# Designing a helical minibinder against a ComF family protein

A protein surface that mixes greasy and charged side chains sets a binder a double task. It must cover the nonpolar patches closely enough to exclude water, while leaving every polar group with a partner or with access to solvent. The site considered here, on a ComF family protein from Roseobacteraceae, was such a surface: largely helical, with leucines, a proline and a tryptophan lying among arginines and acidic residues.

Target sequence: MSHPPPWNQGRAALVYRDRARSLVLGLKHADKQEVVVPAGGWMARAVQDIVTPDTLVVPVPLHWTRLLMRRYNQSALLARAMAERLQLPVCLDLLVRKRRTRSLDGMDRVQRQATLDGVLGLNSRRAHRIVAGRPVLLVDDVMTSGATLGEATRTLKDAGAGRVCVVVLARVTKDP

Starting binder, 64 residues: HLTEKQLKDIFDKKMAVLMRWMKEVKKMPESEAKERLRQEIISLLNQMFEILLQIDEIERRNAQ

Predicted structure:
Amino acid sequence: MSHPPPWNQGRAALVYRDRARSLVLGLKHADKQEVVVPAGGWMARAVQDIVTPDTLVVPVPLHWTRLLMRRYNQSALLARAMAERLQLPVCLDLLVRKRRTRSLDGMDRVQRQATLDGVLGLNSRRAHRIVAGRPVLLVDDVMTSGATLGEATRTLKDAGAGRVCVVVLARVTKDP
Amino acid sequence: HLTEKQLKDIFDKKMAVLMRWMKEVKKMPESEAKERLRQEIISLLNQMFEILLQIDEIERRNAQ
Repeated sequence: MSHPPPWNQGRAALVYRDRARSLVLGLKHADKQEVVVPAGGWMARAVQDIVTPDTLVVPVPLHWTRLLMRRYNQSALLARAMAERLQLPVCLDLLVRKRRTRSLDGMDRVQRQATLDGVLGLNSRRAHRIVAGRPVLLVDDVMTSGATLGEATRTLKDAGAGRVCVVVLARVTKDP
Repeated sequence: HLTEKQLKDIFDKKMAVLMRWMKEVKKMPESEAKERLRQEIISLLNQMFEILLQIDEIERRNAQ
């Protein structure tokens, strides 16, 4: 396609259609303990063939508006659970939001990318964790357009990360 | 072994059980019984995920 993703490889534990869609919708009714344990394992299985021992596991930071709508940061919990299963290091606060953004709902790909330019940055206290081309595994719970994962990837690569792979619990739909 | 339709039917029955158990576990005070149900829910979720993998494998083979 004319807009390949900026990350090197992507994996989803579930594709959001048919019965997998029903399962993902059902998980919204679970508390964190019932979701994070199995989902961390499913996501770890999805990437075990593409990670290396020096890969750093990094969640996409929760937008503060999403935090107000949820009791916990699912991406951070999933990243911790995955890192434990894969026996890889995790840095929960490597990526931070530098500014608040409006909702991305209803935007096309170009609008979403423009809204997200410069929104993410590195936590300066953690930037040493990706020195000299260290590979990174980005973790998020649901991917729709991939705009946030794309901005996170660009942020990491601009700061010196090597290969960036992404994993999500569910990929919802492809862009039109 | 099981057909794609049989796997789908089993998944749908487990989905109904899952929804009932998730509703029940939320009502329970913290207790050994709640923790046991939580572990049953986790086990059920893993079983359902495995069924999805089997369905995907059948569909992948049929698409070749």

All structures and all gains or losses in binding were computed, and no experiment checked them.

The binder met the target with two helices. Helix 1 ran past the target's R19, S22, L23, H29 and A30. Helix 2 covered the target's L14, L27, V37, P38 and W42, and formed salt bridges with its D31, E34 and R45. Each design below made one swap in the parent, meaning the best binder up to that point, and was compared with it.

## Design 1: N46Y

The binder's N46, on helix 2, formed a hydrogen bond with the target's W42. Replacing it with tyrosine was predicted to be very harmful, and the starting binder remained the parent.

The new ring lay against the target's P38 and W42 and hydrogen-bonded to its R85, but the bond to W42 was gone. Elsewhere, the binder's K26, R38 and I42 lost packing against the target's H29, Q33 and V37, respectively. The added contacts apparently could not pay for a lost polar partner and a disturbed fit.

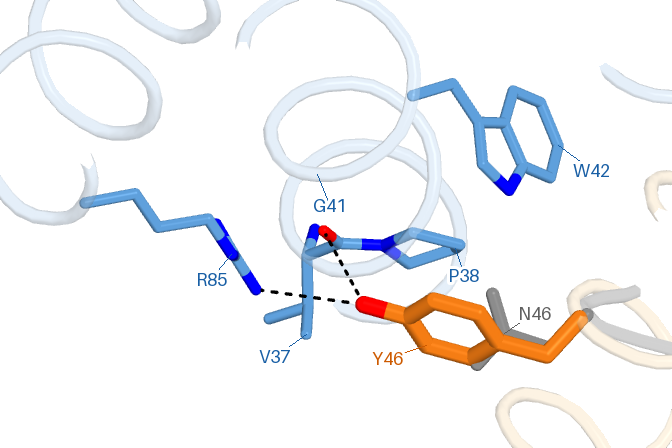
N46Y is shown near the target's P38, W42 and R85, with the old side chain gray, the new one orange and target residues blue. These views use one predicted model apiece and draw its polar contacts as dashes; the text follows the consensus of the predictions, so the two can differ.

## Design 2: F49Y

One turn further along helix 2, F49 rested on the target's L14 and W42. The swap to tyrosine was predicted to be helpful, and this design became the parent.

Y49 kept that packing, extended it to the target's A13 and formed a hydrogen bond with the A13 backbone. Tyrosine is phenylalanine with a hydroxyl at its tip, so the likely benefit was a polar anchor on a target loop, gained without giving up the aromatic surface.

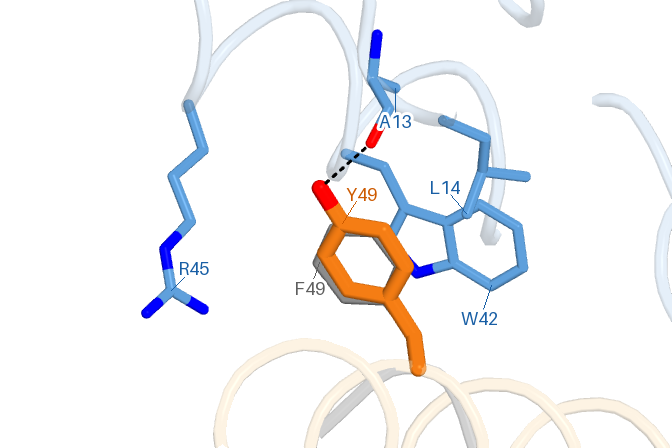
F49Y is shown with the target's A13, L14, W42 and R45.

## Design 3: M15T

On helix 1, M15 lay across the target's S22 and L23. Threonine here was predicted to be harmful, so the parent kept its methionine.

T15 had no lasting contact with the target, and the binder's M19 slipped off the target's H29. New packing by the binder's I42 and M48 did not compensate. Threonine was probably too short to span the gap that methionine had filled, and its branched side chain is also less suited to a helix.

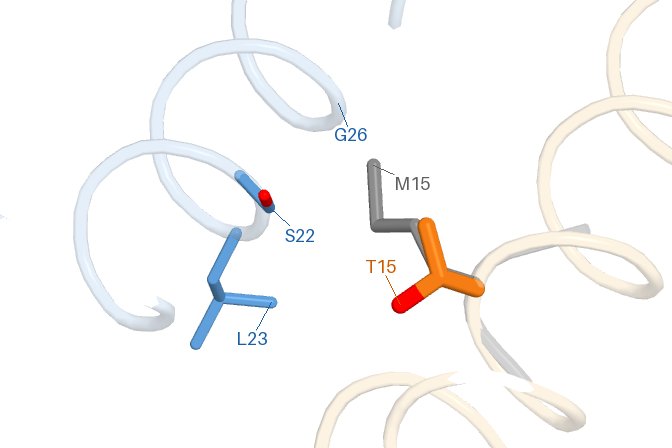
M15T is shown beside the target's S22, L23 and G26.

## Design 4: F11L

The binder's F11, also on helix 1, leaned on the target's R19. Exchanging it for leucine was predicted to be harmless, though with no gain to justify a new parent.

L11 still packed on R19. The target's D18 gained a salt bridge with the binder's K8 but also came near the like-charged E59 of the binder. Arginine has a hydrocarbon stem below its charged tip, and covering it did not seem to require an aromatic ring.

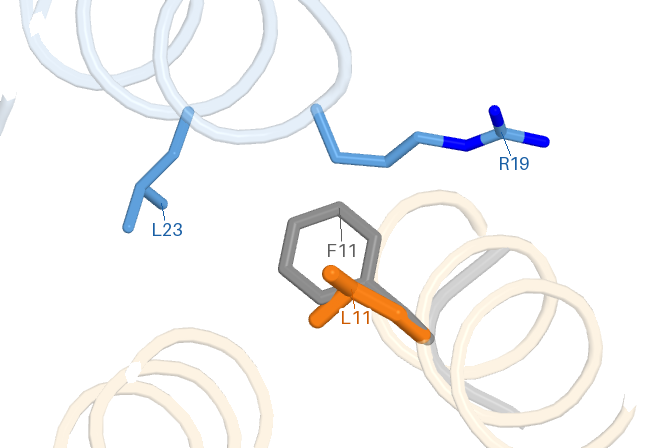
F11L is shown with the target's R19 and L23.

## Design 5: D12K

Next door, the binder's D12 held the target's R19 in a salt bridge. Reversing the charge with lysine was predicted to be harmful, and the swap was dropped.

K12 found no stable partner, and the binder's L52 lost touch with the target's A20. The binder's E59 paired with R19 instead, without rescuing the design. The likely cost was trading an attraction for another positive charge in a region where the binder's K8 already sat near that arginine.

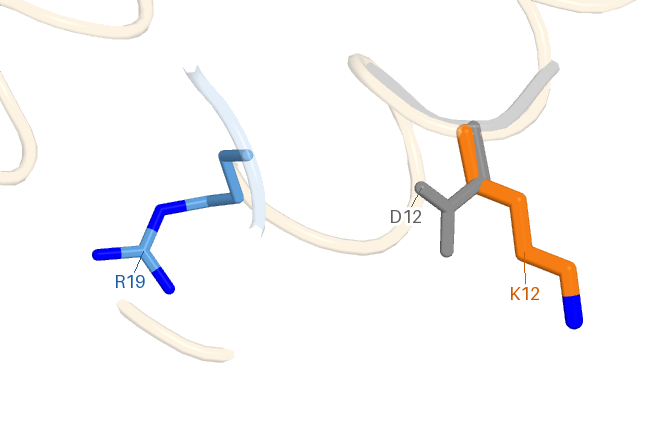
D12K is shown next to the target's R19.

## Design 6: L53R

L53, on helix 2, only grazed the target's R45. An arginine in its place was predicted to be harmless, and the parent stayed as it was.

R53 packed against the target's R45, bringing like charges together, and the binder's Y49 lost its hydrogen bond to the target's A13. These contacts do not explain the neutral outcome, although added packing may have offset the costs. The result also cautioned against crediting the tyrosine's advantage entirely to its hydrogen bond.

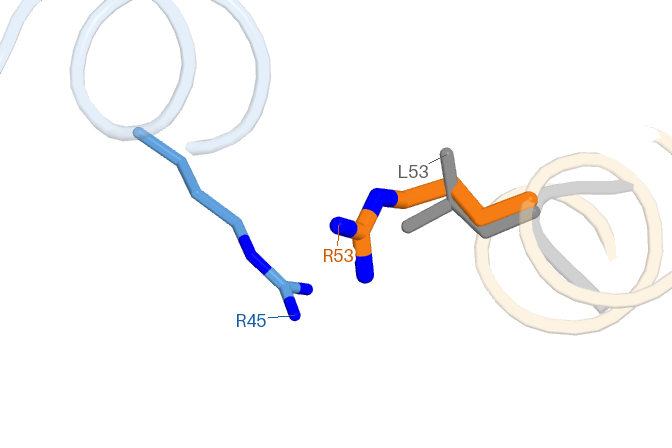
L53R is shown next to the target's R45.

## Design 7: Y49M

The parent's Y49 touched the target's A13, L14 and W42 and hydrogen-bonded to the A13 backbone. Methionine at this position was predicted to be harmful, so tyrosine stayed.

M49 still reached L14 and W42 but had no contact with A13. A flexible nonpolar chain could cover part of the patch, yet it presumably lacked the broad face and polar tip that let tyrosine cover the whole.

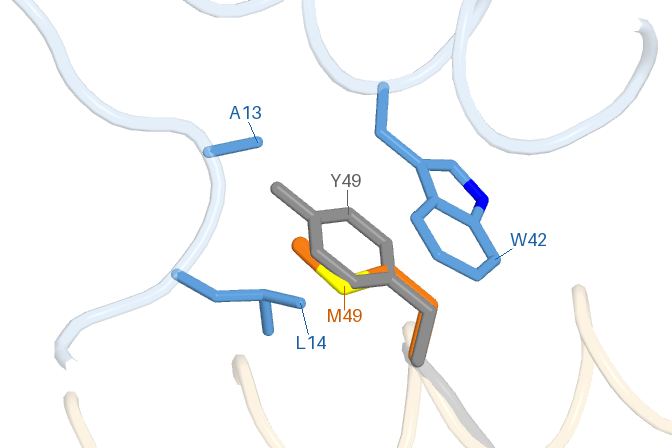
Y49M is shown with the target's A13, L14 and W42.

## Design 8: N46G

This swap removed the side chain of the binder's N46, the hydrogen-bond partner of the target's W42. Glycine was predicted to be harmful and was not carried forward.

G46 scarcely reached W42. The binder's R38 lost its salt bridge to the target's D31, its L45 left the target's P38, and its I42 shifted from the target's V37 to E34. As with tyrosine, the missing bond to W42 was a plausible cause, perhaps compounded here by glycine's tendency to loosen a helix.

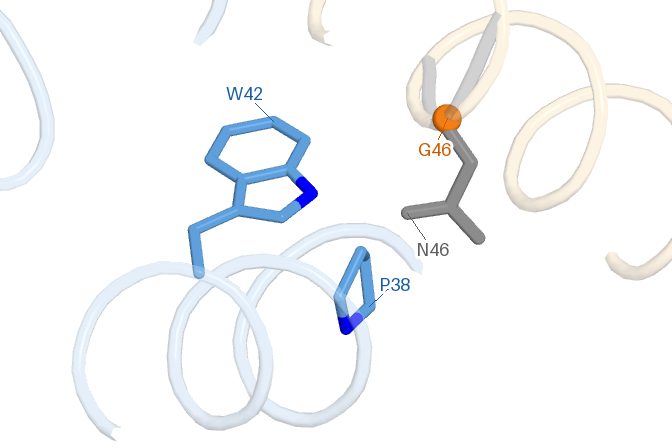
N46G is shown near the target's P38 and W42.

## Design 9: S31K

The binder's S31 sat in a loop, with no regular contact with the target. Changing it to lysine was predicted to be harmless, and the parent was retained.

K31 did not engage the target either. A charge added away from the interface probably had little to act on except water.

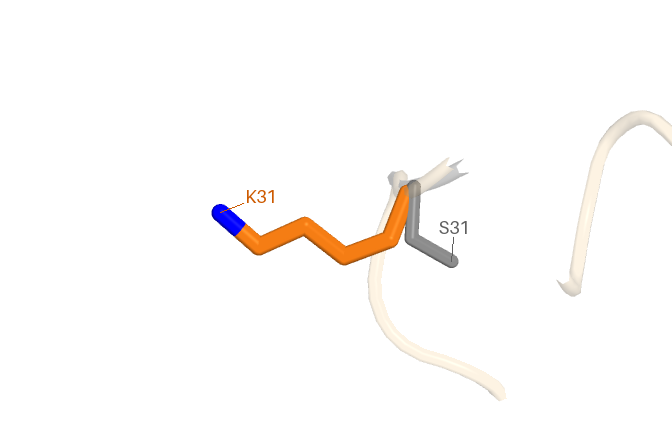
S31K is shown alone, with no target residue near enough to be drawn.

## Design 10: E50D

On helix 2, E50 formed a salt bridge with the target's R45. Shortening it to aspartate was predicted to be harmless but brought no advantage, so glutamate remained.

D50 made the same bridge. Arginine is long and flexible, which may have let it meet a carboxylate at either distance.

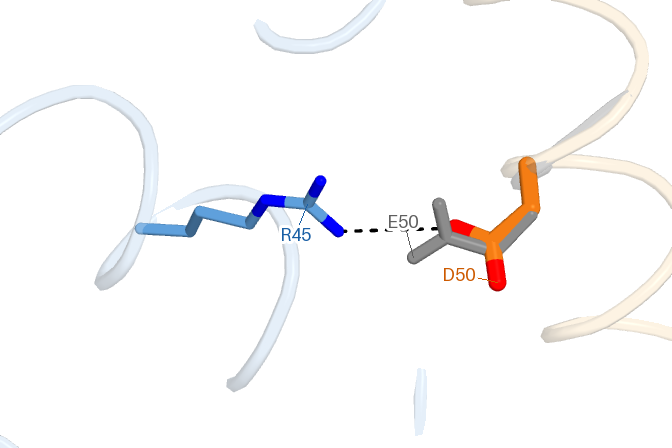
E50D is shown next to the target's R45.

## Design 11: Y49I

Isoleucine replaced the binder's Y49, which had packed on the target's A13, L14 and W42 and bonded to the A13 backbone. The change was predicted to be severely harmful, and the parent kept its tyrosine.

I49 touched L14 and W42 but not A13. Distant contacts changed too: the binder's M19 and M22 left the target's H29, with M19 settling on the target's G26, and the binder's L45 left the target's P38. Isoleucine carries its bulk close to the backbone, which may have altered how the binder sat and made it costlier than methionine.

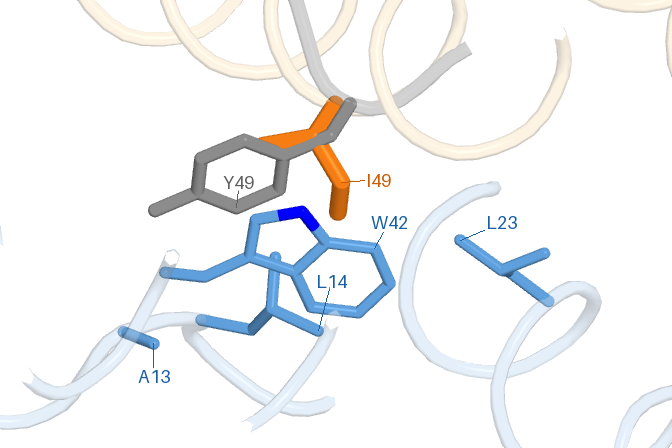
Y49I is shown with the target's A13, L14, L23 and W42.

## Design 12: M19Y

The binder's M19, on helix 1, packed against the target's H29. With tyrosine there, the swap was predicted to be harmless, and the parent did not change.

Y19 kept the H29 contact and also covered the target's G26. Glycine's lack of a side chain probably left room for the ring, but the extra contact yielded no computed gain.

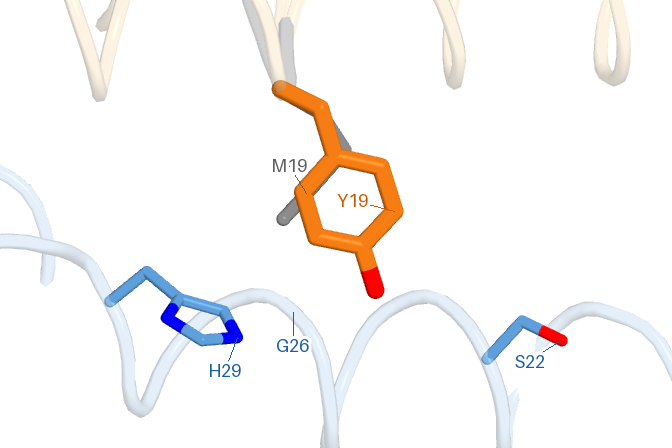
M19Y is shown with the target's S22, G26 and H29.

## Design 13: Y49H

Histidine was next to stand in for the binder's Y49, with its bond to the target's A13 backbone and its packing on A13, L14 and W42. This swap was predicted to be harmful and was set aside.

Of those target residues, H49 retained only W42. Histidine is aromatic and can form hydrogen bonds, but it was likely too short to reach A13 and too polar to suit L14.

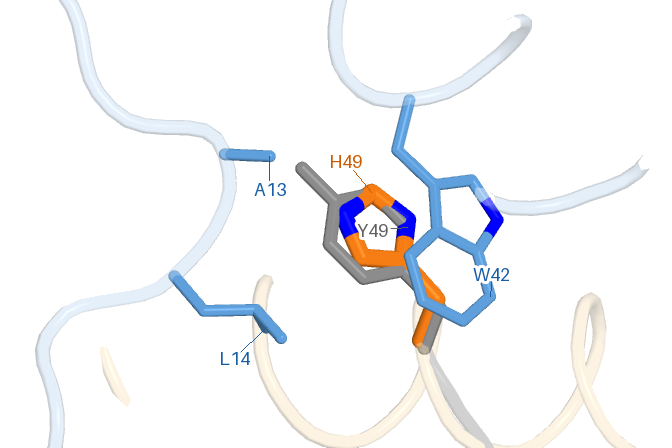
Y49H is shown with the target's A13, L14 and W42.

## Design 14: N46V

The binder's N46, hydrogen-bonded to the target's W42, was exchanged for valine, a nonpolar residue of similar size. The swap was predicted to be strongly harmful, so asparagine stayed.

V46 only brushed the target's P38 and W42. The binder's R38 lost its bridge to the target's D31, and its M22 came off the target's H29. Large, tiny and similarly sized replacements had now all lost the bond to W42 and all fared worse, suggesting that this position needed asparagine's polar amide more than any particular bulk.

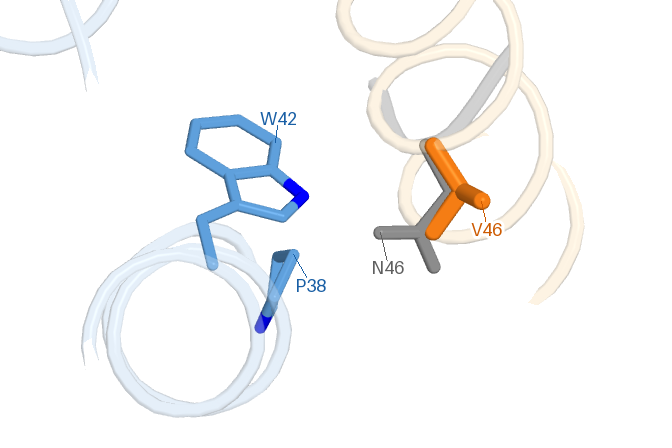
N46V is shown near the target's P38 and W42.

## Design 15: F11W

The binder's F11, which rested on the target's R19, was enlarged to tryptophan. This was predicted to be harmless, leaving the parent in place.

W11 reached the target's L23 as well as R19. Meanwhile the binder's M19 picked up the target's G26, and its M15 lost the target's S22. Since leucine, phenylalanine and tryptophan performed alike, the position seemed to accept a range of sizeable hydrophobic residues.

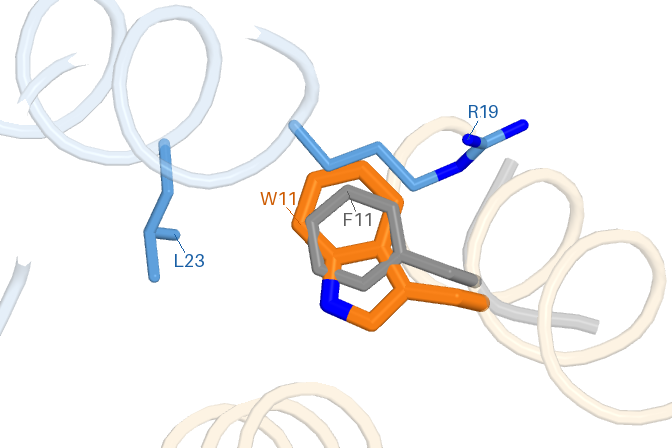
F11W is shown with the target's R19 and L23.

## Design 16: M22F

In the parent, M22 on helix 1 lay against the target's H29 and A30. Phenylalanine here was predicted to be helpful, and the design became the new parent, carrying both F49Y and M22F.

F22 touched the same residues, so the contacts alone do not account for the gain. A flat, rigid ring may have fitted the histidine and alanine more snugly, while giving up less freedom of motion than methionine on binding.

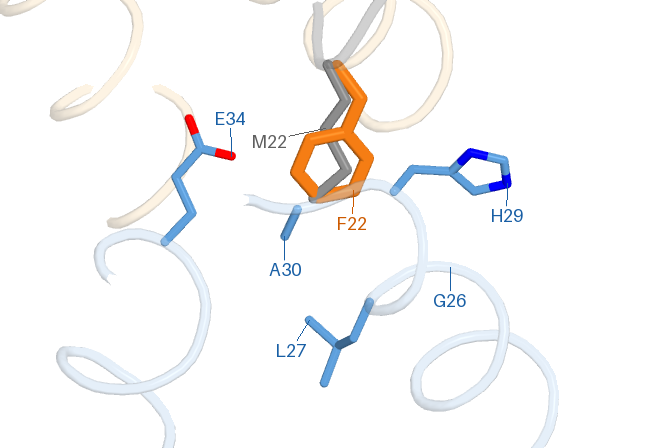
M22F is shown with the target's G26, L27, H29, A30 and E34.

## Design 17: L45Y

The binder's L45, on helix 2, sat among the target's L27, P38 and W42. Putting tyrosine there was predicted to be very harmful, and the parent kept its leucine.

Y45 preserved those contacts, added the target's L23 and hydrogen-bonded to the backbone of its L27. The binder's M48 also reached L23, while its Y49 lost packing on the target's A13. The contacts offer no clear reason for so large a penalty, but a longer, polar-tipped ring may have crowded a nonpolar space that leucine already filled.

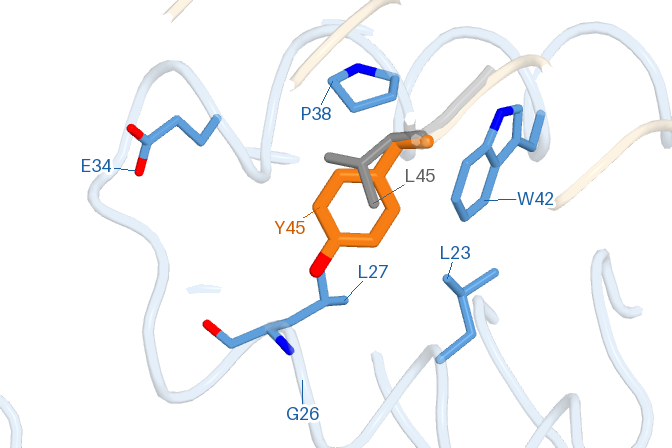
L45Y is shown with the target's L23, L27, P38 and W42.

## The resulting binder

The best binder overall was design 16, which differed from the start by F49Y and M22F. It was predicted to bind better than the starting binder, and its interface was modelled with confidence.

Final sequence: HLTEKQLKDIFDKKMAVLMRWFKEVKKMPESEAKERLRQEIISLLNQMYEILLQIDEIERRNAQ

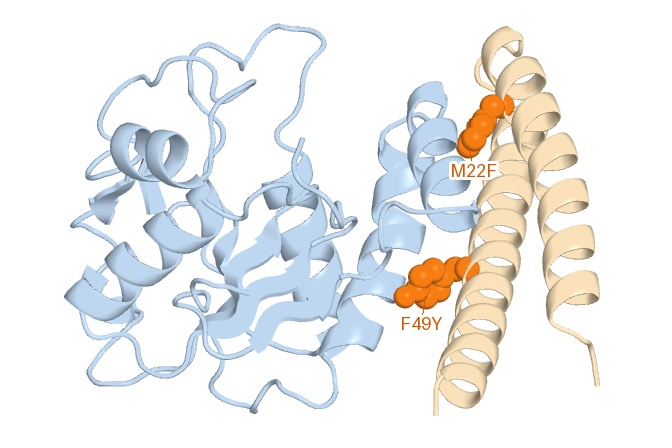
The final complex is shown with the target in pale blue, the binder in pale orange and the side chains that differ from the start as orange spheres.

## What this target wants from a binder

On binder helix 2, the predictions favored a close fit around the target's W42: leucine at position 45, asparagine at 46 to hydrogen-bond with the tryptophan, and tyrosine at 49 to span the target's W42, L14 and A13. Either acidic residue served at 50, opposite the target's R45. The binder's R38, I41, I42 and L52 also lined the interface but were never swapped, so their preferences remained unknown.

On binder helix 1, the predictions favored an acid at position 12 for the target's R19, the long methionine at 15 over the target's S22 and L23, and phenylalanine at 22 against the target's H29 and A30. Positions 11 and 19 accepted the other large nonpolar or aromatic residues tried, and peripheral positions 31 and 53 tolerated a positive charge.

The changes to avoid, by these predictions, were reversing the charge at binder position 12, shortening 15, enlarging 45 to tyrosine, giving up the asparagine at 46, and putting a smaller or branched residue at 49. Extra contacts alone were a poor guide: the favored swaps were modest changes that kept the packing already in place.